The target was dihydrofolate reductase from Bacteroidales.

Target sequence: MKVTLIASVSANGKVLLANNPNHQIAPEVMEFLVQKAVESGNIVFGYSTYTMFIDALQDALAGKEIVVLSNNHEARSGHKTVHTPEEAVEYLRGKGMEEIIVGGGVQTYNVFLDKDLVTDIYFNVTPMVIGDGGTIGSKDDLFIKFDKMNYEPIIENVIRLHLSK

Starting nanobody (VHH), numbered sequentially like the target: QVQLVESGGGSAQPGGSLRLSCAVSGSKSIILSVGWFRQAPGKQRELVARIWKIVSKTNYADSVKGRFTISRDNGWNTVYLQSNSLKPEDSAVYYCNVRILEPDTGTLYDYWGQGTQVTVSS

The predicted pose of the binder on its target:
């Protein structure tokens, strides 16, 4: 099972916060996320990220599995709520998915990383150095080594890194 | 199949204005973005302006910021480029582009119009 984390980060590795007006996430990052979600048939969000983006994404993701990782909130009718990253994997495997897209936010990235479920990471790197972004890797003993790293420039000042096992 | 038809090109004096239009017709797929590009003789095609549907954002080439404005109607059937304070270096063939996502496979397609000439006299 391929589990792909897609994040927008600063040059110093901080996750850009969509609700911060100074953290301008390039539109090409959202296009890539939607493309991967449509191609794979699914996307997993944390509740805050889900509520922030679902209205903008619902037409493009029509007929795809939208999974919300939350202990305290429920997704809209037609979307799946799970409580753990393992439940998301089990649910999507049962739907015949071959790749799972983890769309964020920061807490969702971290629980998938902490469970060692992630096989691929896309970092869309914006030319910023920030102190107030989200931190990937919340546990002191987190250590994950990937076998390959590729990169490509994305239109005008964004570099996409692809880490794969 | 998507079809794009540009209009509104022509001749202008320096400091003048033109409004370019792009009619978008054909198969309804997921529109990700629409944009205007231009190509002057002997040069590479370059982005002028782009508007993204998903995030409702616009981007402009540095050479046109503050002078050009991209917009669209509510249905995304027509995209406009309001080109003000025109300069001779704005002379080019202007092309409309629409980026479409195929909903079953996630394949990206770029569709292009045939272009409309903009000529700004020196």
């Amino acid at each position: 099972m391929k589990v792909t984390l897609i994040a927008s980060v600063s040059a110093n590795g901080k996750v850009l916060l969509a609700n911060n007006p100074n953290h301008q996430i390039a539109p090409e990052v959202m296009e890539f996320l939607v493309q991967k979600a449509v191609e794979s048939g699914n996307i997993v969000f944390g509740y805050s990220t889900y509520t922030m983006f679902i209205d903008a994404l619902q037409d493009a993701l029509a007929g795809k599995e939208i999974v919300v990782l939350s202990n305290n909130h429920e997704a809209r009718s037609g979307h799946k709520t799970v409580h753990t990253p393992e439940e998301a994997v089990e649910y999507l495997r049962g739907k015949g998915m071959e790749e799972i897209i983890v769309g964020g936010g920061v807490q969702t990235y971290n629980v998938f990383l902490d469970k060692d479920l992630v096989t691929d990471i896309y970092f869309n790197v914006t030319p910023m150095v920030i102190g107030d972004g989200g931190t990937i890797g919340s546990k002191d003993d987190l250590f994950i080594k990937f076998d390959k790293m590729n990169y490509e420039p994305i239109i005008e000042n964004v570099i996409r890194l692809h880490l794969s096992k | 199949q998507v079809q794009l038809v540009e209009s509104g090109g022509g001749s202008a004096q320096p400091g003048g204005s033109l409004r370019l239009s792009c009619a978008v017709s054909g198969s309804k797929s997921i529109i990700l973005s629409v944009g205007w590009f231009r190509q002057a003789p002997g040069k590479q095609r370059e982005l002028v302006a782009r508007i993204w549907k998903i995030v409702s954002k616009t981007n402009y080439a540095d050479s046109v910021k503050g002078r050009f404005t991209i917009s669209r109607d509510n249905g995304w059937n027509t995209v406009y480029l309001q080109s003000n304070s025109l300069k001779p270096e704005d002379s080019a063939v202007y092309y409309c582009n629409v980026r479409i996502l195929e909903p079953d496979t996630g394949t990206l397609y770029d569709y292009w119009g045939q272009g409309t000439q903009v000529t700004v006299s020196s």

All structures and outcomes came from computational prediction, with nothing measured in a lab.

The modeled complex suggested that p.Leu101Ile, in the binder's CDR3, tightened binding greatly versus the starting design. Leucine had rested against Gln35 and Val38 on a target helix, and isoleucine also reached Val34. Its branch near the backbone probably fitted this largely nonpolar patch better. Elsewhere, binder Leu108 gained contact with target Glu31, while binder Trp52 lost its hydrogen bond to that residue. This variant became the incumbent.

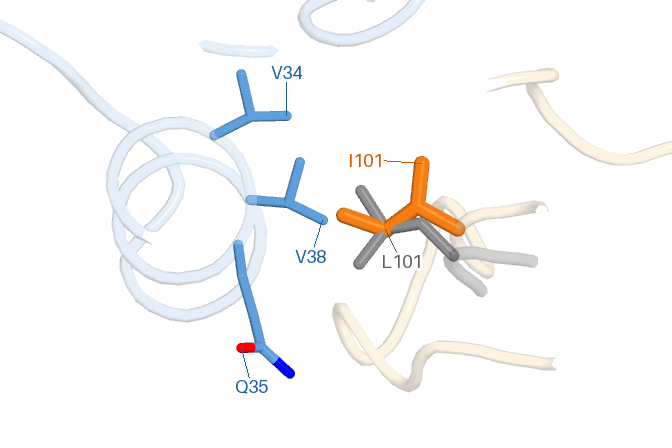
Binder p.Leu101Ile beside target Val34, Gln35 and Val38, with the old side chain gray, the new one orange and the target's residues blue. Dashes in these pictures mark polar contacts in a single prediction; the description keeps to bonds found in a majority of the models.

Per the model, p.Gly106Asp in CDR3 probably lowered affinity sharply. The glycine had made a backbone hydrogen bond to target Gln35, but the variant could not be placed reliably, so its contacts were unknown. Crowding, or repulsion from nearby target Glu39, may have been responsible. Glycine was retained.

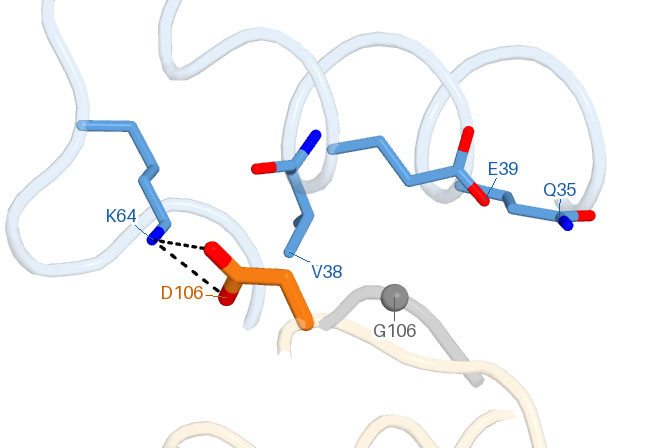
Binder p.Gly106Asp with target Gln35, Val38, Glu39 and Lys64.

With p.Leu108Ile in CDR3, the binder was expected to bind about as tightly as the incumbent. Both side chains lay against target Glu31 and Gln35, and binder Arg99 added packing against Glu31. The site seemed to accept either shape of aliphatic side chain, and leucine stayed.

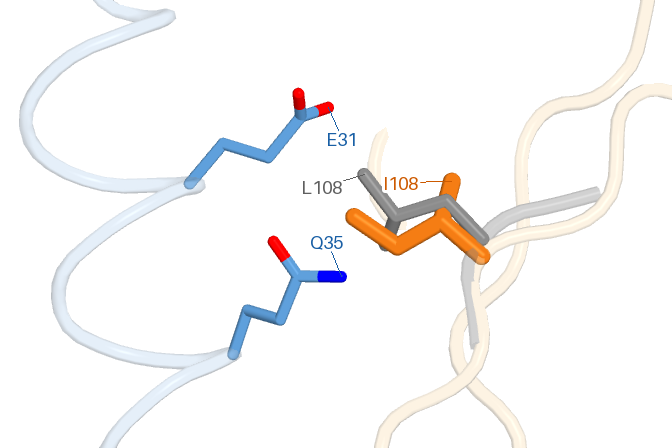
Binder p.Leu108Ile with target Glu31 and Gln35.

Modeling suggested that p.Leu108Asp loosened binding considerably. Aspartate exchanged the leucine's packing for a hydrogen bond to target Gln35. Binder Trp52 regained its bond to target Glu31 but left Glu28, and binder Ile54 left Glu31. The new bonds apparently could not make up for lost packing and a negative charge beside Glu31. The change was dropped.

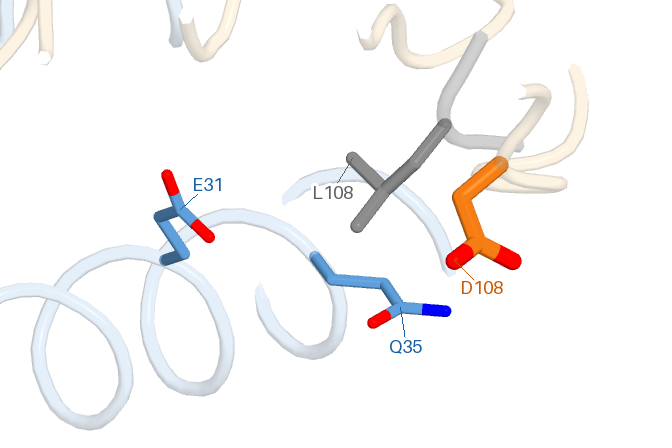
Binder p.Leu108Asp with target Glu31 and Gln35.

In the model, p.Ile30Leu in CDR1 left affinity essentially unaltered. Isoleucine had touched target Asp59 and Ala60, whereas leucine only grazed Asp59. Losing that packing at no clear cost implied that it contributed little. The incumbent kept Ile30.

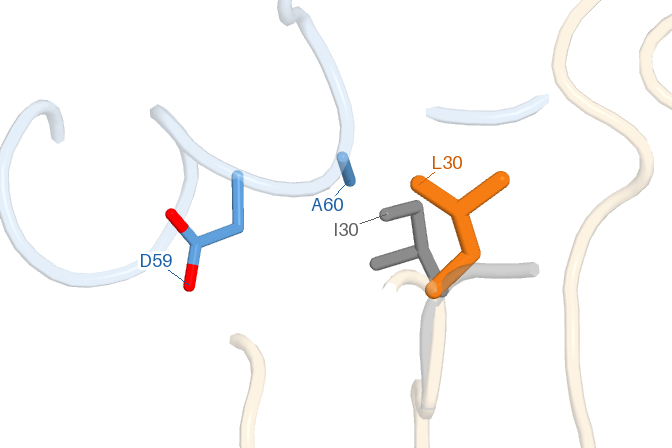
Binder p.Ile30Leu with target Asp59 and Ala60.

With p.Trp52Asn in CDR2, the binder was expected to bind much less tightly. The tryptophan ring had covered target Pro27, Glu28 and Glu31. Asparagine packed only against Pro27, although it hydrogen-bonded to Glu31, and binder Leu108 lost contact with Glu31. A small amide was probably a poor substitute for a broad ring across this helix, and the change was discarded.

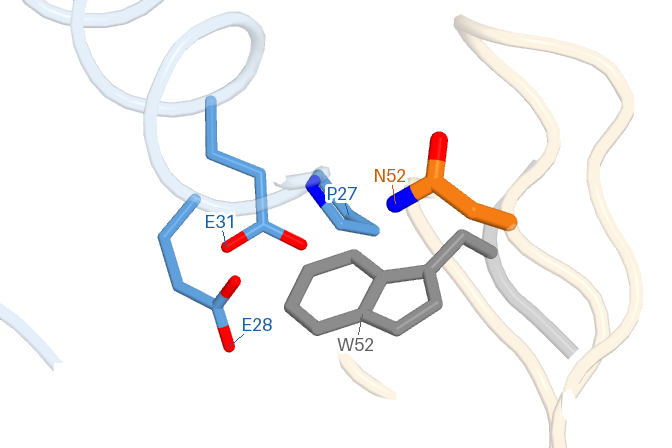
Binder p.Trp52Asn with target Pro27, Glu28 and Glu31.

A variant combining p.Lys53Pro and p.Ile54Val in CDR2 with p.Leu108Lys in CDR3 loosened binding in the modeled complex. Proline gave up the lysine's salt bridge to target Asp59. Valine kept contact with target Leu57 but not Met30 or Glu31, and binder Lys108 merely brushed target Gln35. Binder Ile30 and Leu32 gained packing against target Val38 and Val34 respectively, and binder Ser33 bonded to Glu31. Every changed position had lost contacts, so none could be singled out, and the set was dropped.

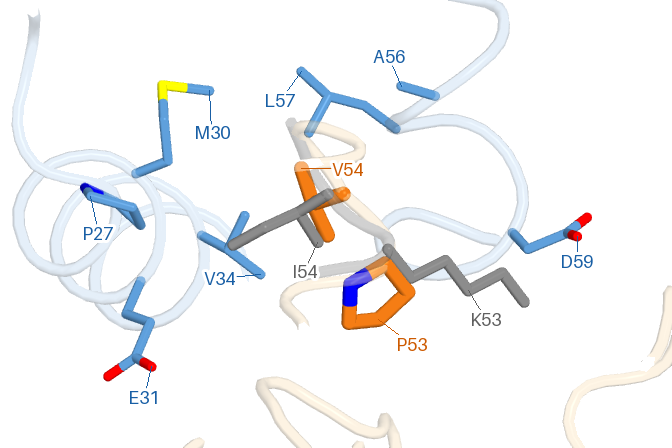
Binder p.Lys53Pro and p.Ile54Val with target residues including Met30, Glu31, Leu57 and Asp59.

Per the model, p.Leu108Tyr probably reduced affinity by a wide margin. Tyrosine still packed against target Glu31 and Gln35, adding hydrogen bonds to the Glu31 backbone and to Gln35. However, binder Ile54 lost contact with Glu31, and binder Ile101 with target Val38. The larger ring may have made its own contacts by displacing its neighbors. Leucine remained.

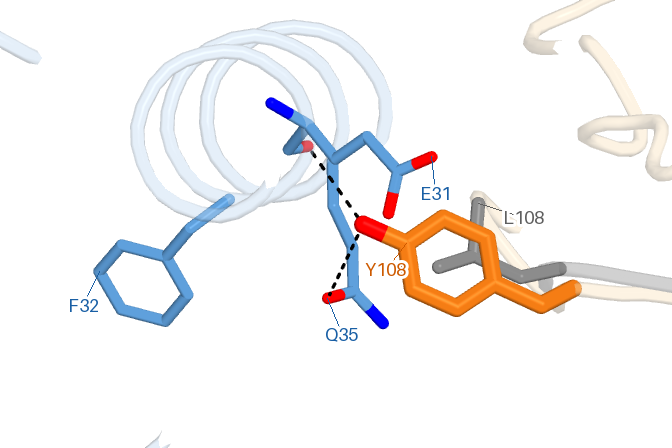
Binder p.Leu108Tyr with target Glu31, Phe32 and Gln35.

With p.Arg99His in CDR3, weaker binding was expected. Arginine had formed a salt bridge with target Glu31, which the shorter, mostly neutral histidine hardly reached. Binder Ile54 and Leu108 also left Glu31, although binder Trp52 bonded to it and Ile54 gained target Val34. The lost charge pair and packing plausibly explained the decline, and arginine was kept.

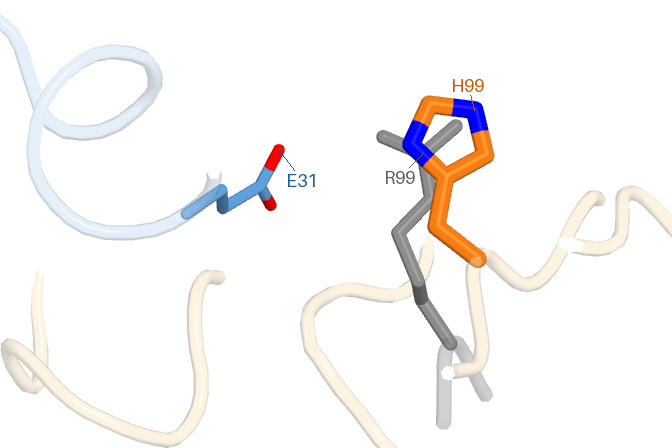
Binder p.Arg99His with target Glu31.

The model suggested that p.Trp52Leu, p.Ile54Leu and p.Gly106Asn together loosened binding severely. No dependable pose emerged. The changes removed the ring over target Pro27, Glu28 and Glu31, reshaped the side chain against Met30, Glu31 and Leu57, and replaced the glycine next to Gln35. Their effects could not be separated, and none was carried forward.

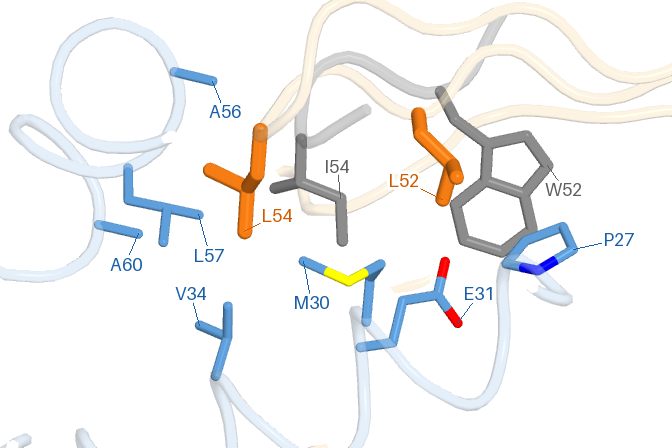
Binder p.Trp52Leu and p.Ile54Leu with target residues including Pro27, Met30, Glu31 and Leu57.

According to the model, p.Gly106Thr probably lowered affinity. Threonine preserved the backbone hydrogen bond to target Gln35 and added packing against Val38 and Glu39. Binder Ile30 also reached Val38, but binder Ile101 lost it, and binder Pro103 lost its backbone bond to target Lys64. Even an uncharged side chain seemed to shift the loop, suggesting that glycine mattered for its small size or flexibility. The incumbent stood.

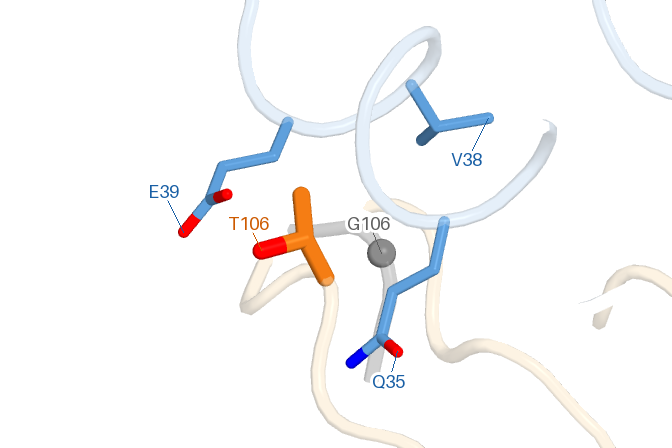
Binder p.Gly106Thr with target Gln35, Val38 and Glu39.

With p.Ile30Tyr, p.Gly106Tyr and p.Leu108Tyr combined, the binder was expected to bind far less tightly. The original residues had met target Asp59, Ala60, Gln35 and Glu31, but the variant's placement was too uncertain to read contacts from. Tyrosine at binder position 108 had already fared badly alone, as had other replacements of Gly106, so the result said little about position 30. The set was rejected.

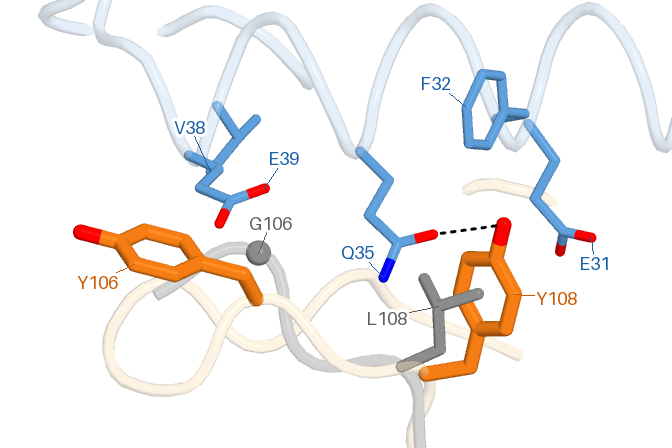
Binder p.Gly106Tyr and p.Leu108Tyr with target Glu31, Phe32, Gln35, Val38 and Glu39.

The modeled complex suggested that p.Trp52Tyr tightened binding. Tyrosine covered target Pro27, Glu28 and Glu31 as tryptophan had, and added a hydrogen bond to Glu28. Binder Ile30 gained target Val38, while binder Ile54 and Leu108 lost Glu31. Unlike asparagine, tyrosine supplied a polar contact while keeping an aromatic face, which probably accounted for the gain. This variant became the incumbent.

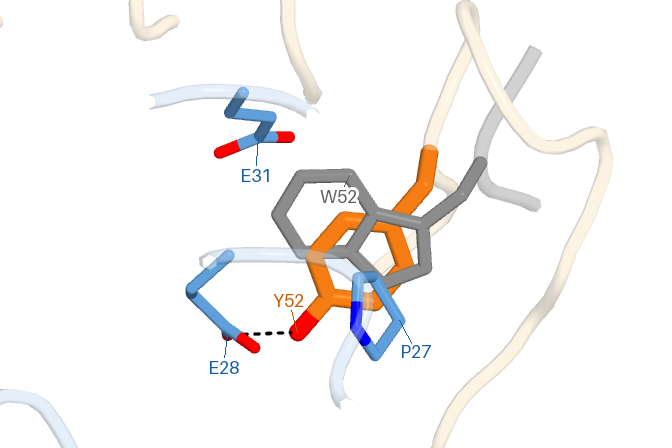
Binder p.Trp52Tyr with target Pro27, Glu28 and Glu31.

Per the model, p.Lys57Glu in CDR2 probably made no real difference to affinity. Lysine had only skimmed target Ile25 and Pro27, and glutamate settled against Pro27. With no salt bridge on either side of the swap, charge seemed unimportant here. The incumbent was unchanged.

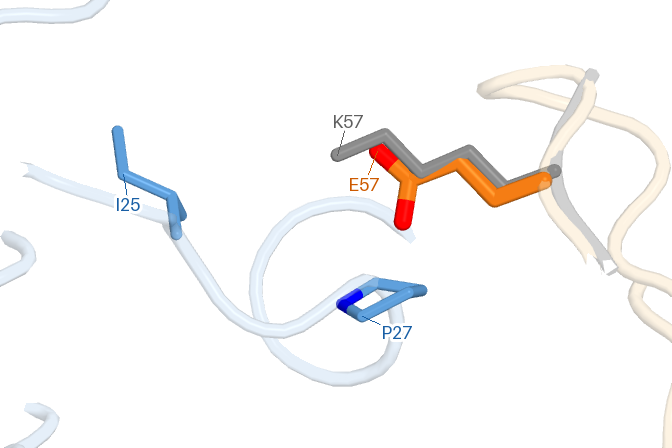
Binder p.Lys57Glu with target Ile25 and Pro27.

With p.Ile101Arg, the binder was expected to bind much more weakly. Isoleucine had sat against target Val34, Gln35 and Val38, and the model found no convincing arrangement with arginine. A long, charged side chain was presumably ill suited to the two valines. Isoleucine stayed.

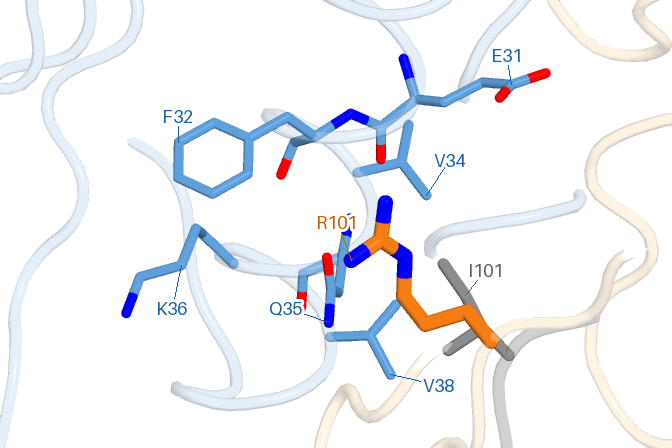
Binder p.Ile101Arg laid onto the earlier design's pose, with target residues including Val34, Gln35 and Val38.

Modeling suggested that p.Ser33Asn in CDR1, together with p.Ser56Asn and p.Lys57Glu in CDR2, tightened binding. Serine at position 33 had scarcely reached target Glu31, whereas the longer asparagine hydrogen-bonded to it. Position 56 had no stable target contact before or after, binder Glu57 again lay against target Pro27, and binder Ile54 gained target Val34. Since p.Lys57Glu alone had been neutral, the Asn33 bond was a plausible cause, but no variant isolated it. All three changes entered the incumbent.

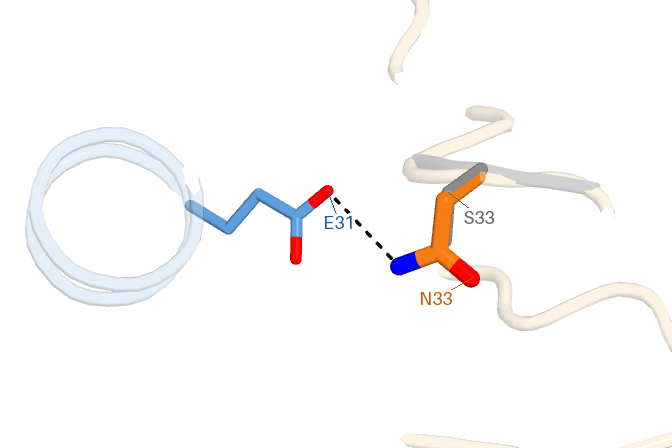
Binder p.Ser33Asn with target Glu31.

Per the model, p.Leu32Ser in CDR1 probably lowered affinity steeply. Serine kept the leucine's contact with target Glu31 and added a hydrogen bond, and binder Arg99 recovered its salt bridge to Glu31. Against that, binder Tyr52 lost its packing on Glu31 and binder Ile30 left target Val38. The contacts did not readily explain so large a drop, though leucine's bulk may have supported its neighbors. The change was not kept.

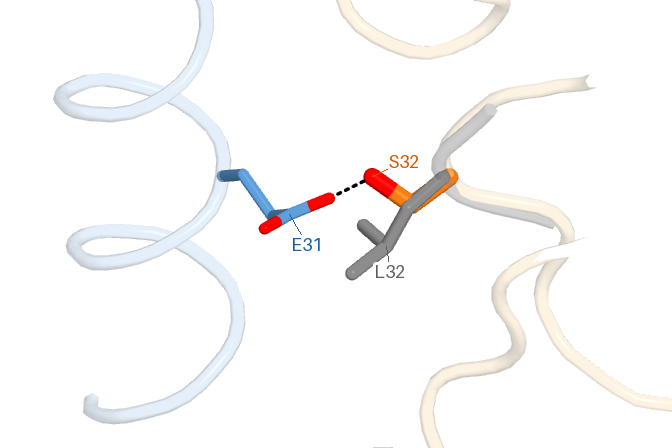
Binder p.Leu32Ser with target Glu31.

The best design overall carried p.Ser33Asn, p.Trp52Tyr, p.Ser56Asn, p.Lys57Glu and p.Leu101Ile. It had a confidently modeled interface and was predicted to bind far more tightly than the starting nanobody.

Final sequence: QVQLVESGGGSAQPGGSLRLSCAVSGSKSIILNVGWFRQAPGKQRELVARIYKIVNETNYADSVKGRFTISRDNGWNTVYLQSNSLKPEDSAVYYCNVRIIEPDTGTLYDYWGQGTQVTVSS

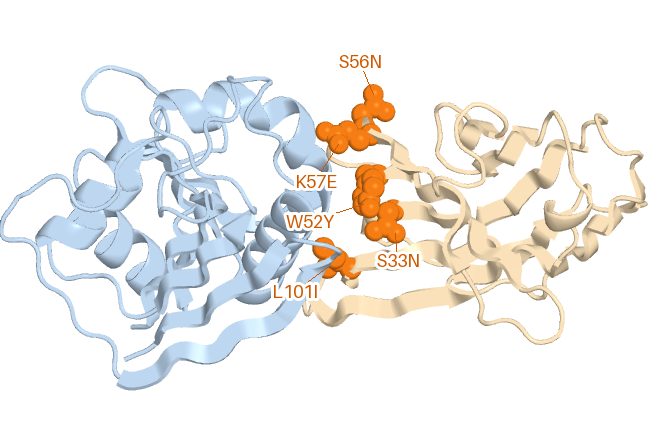
The whole final complex, with the target pale blue, the binder pale orange and the side chains that differ from the start as orange spheres.

The predictions favored a binder that packed closely along the target's helical surface from Pro27 to Val38. Binder position 101 did best with isoleucine against target Val34, Gln35 and Val38. Position 52 did best with an aromatic ring over target Pro27, Glu28 and Glu31, preferably tyrosine bonding to Glu28. Position 108 suited leucine or isoleucine beside target Gln35, and glycine at 106 appeared to let the CDR3 backbone bond to both Gln35 and, through binder Pro103, target Lys64. Around target Glu31, the model preferred binder Leu32 and Arg99, although the arginine's salt bridge was absent from the final complex, and possibly Asn33. Binder Ile54 and Val55 added nonpolar contacts but were never tested alone, while positions 30 and 57 tolerated their single changes.

The predictions argued against arginine at binder position 101, replacing Gly106, aspartate or tyrosine at 108, histidine at 99, and small polar residues at 32 or 52. Despite the target's acidic side chains, new hydrogen bonds generally failed to help when they came at the cost of packing, whether at the changed residue or among its neighbors.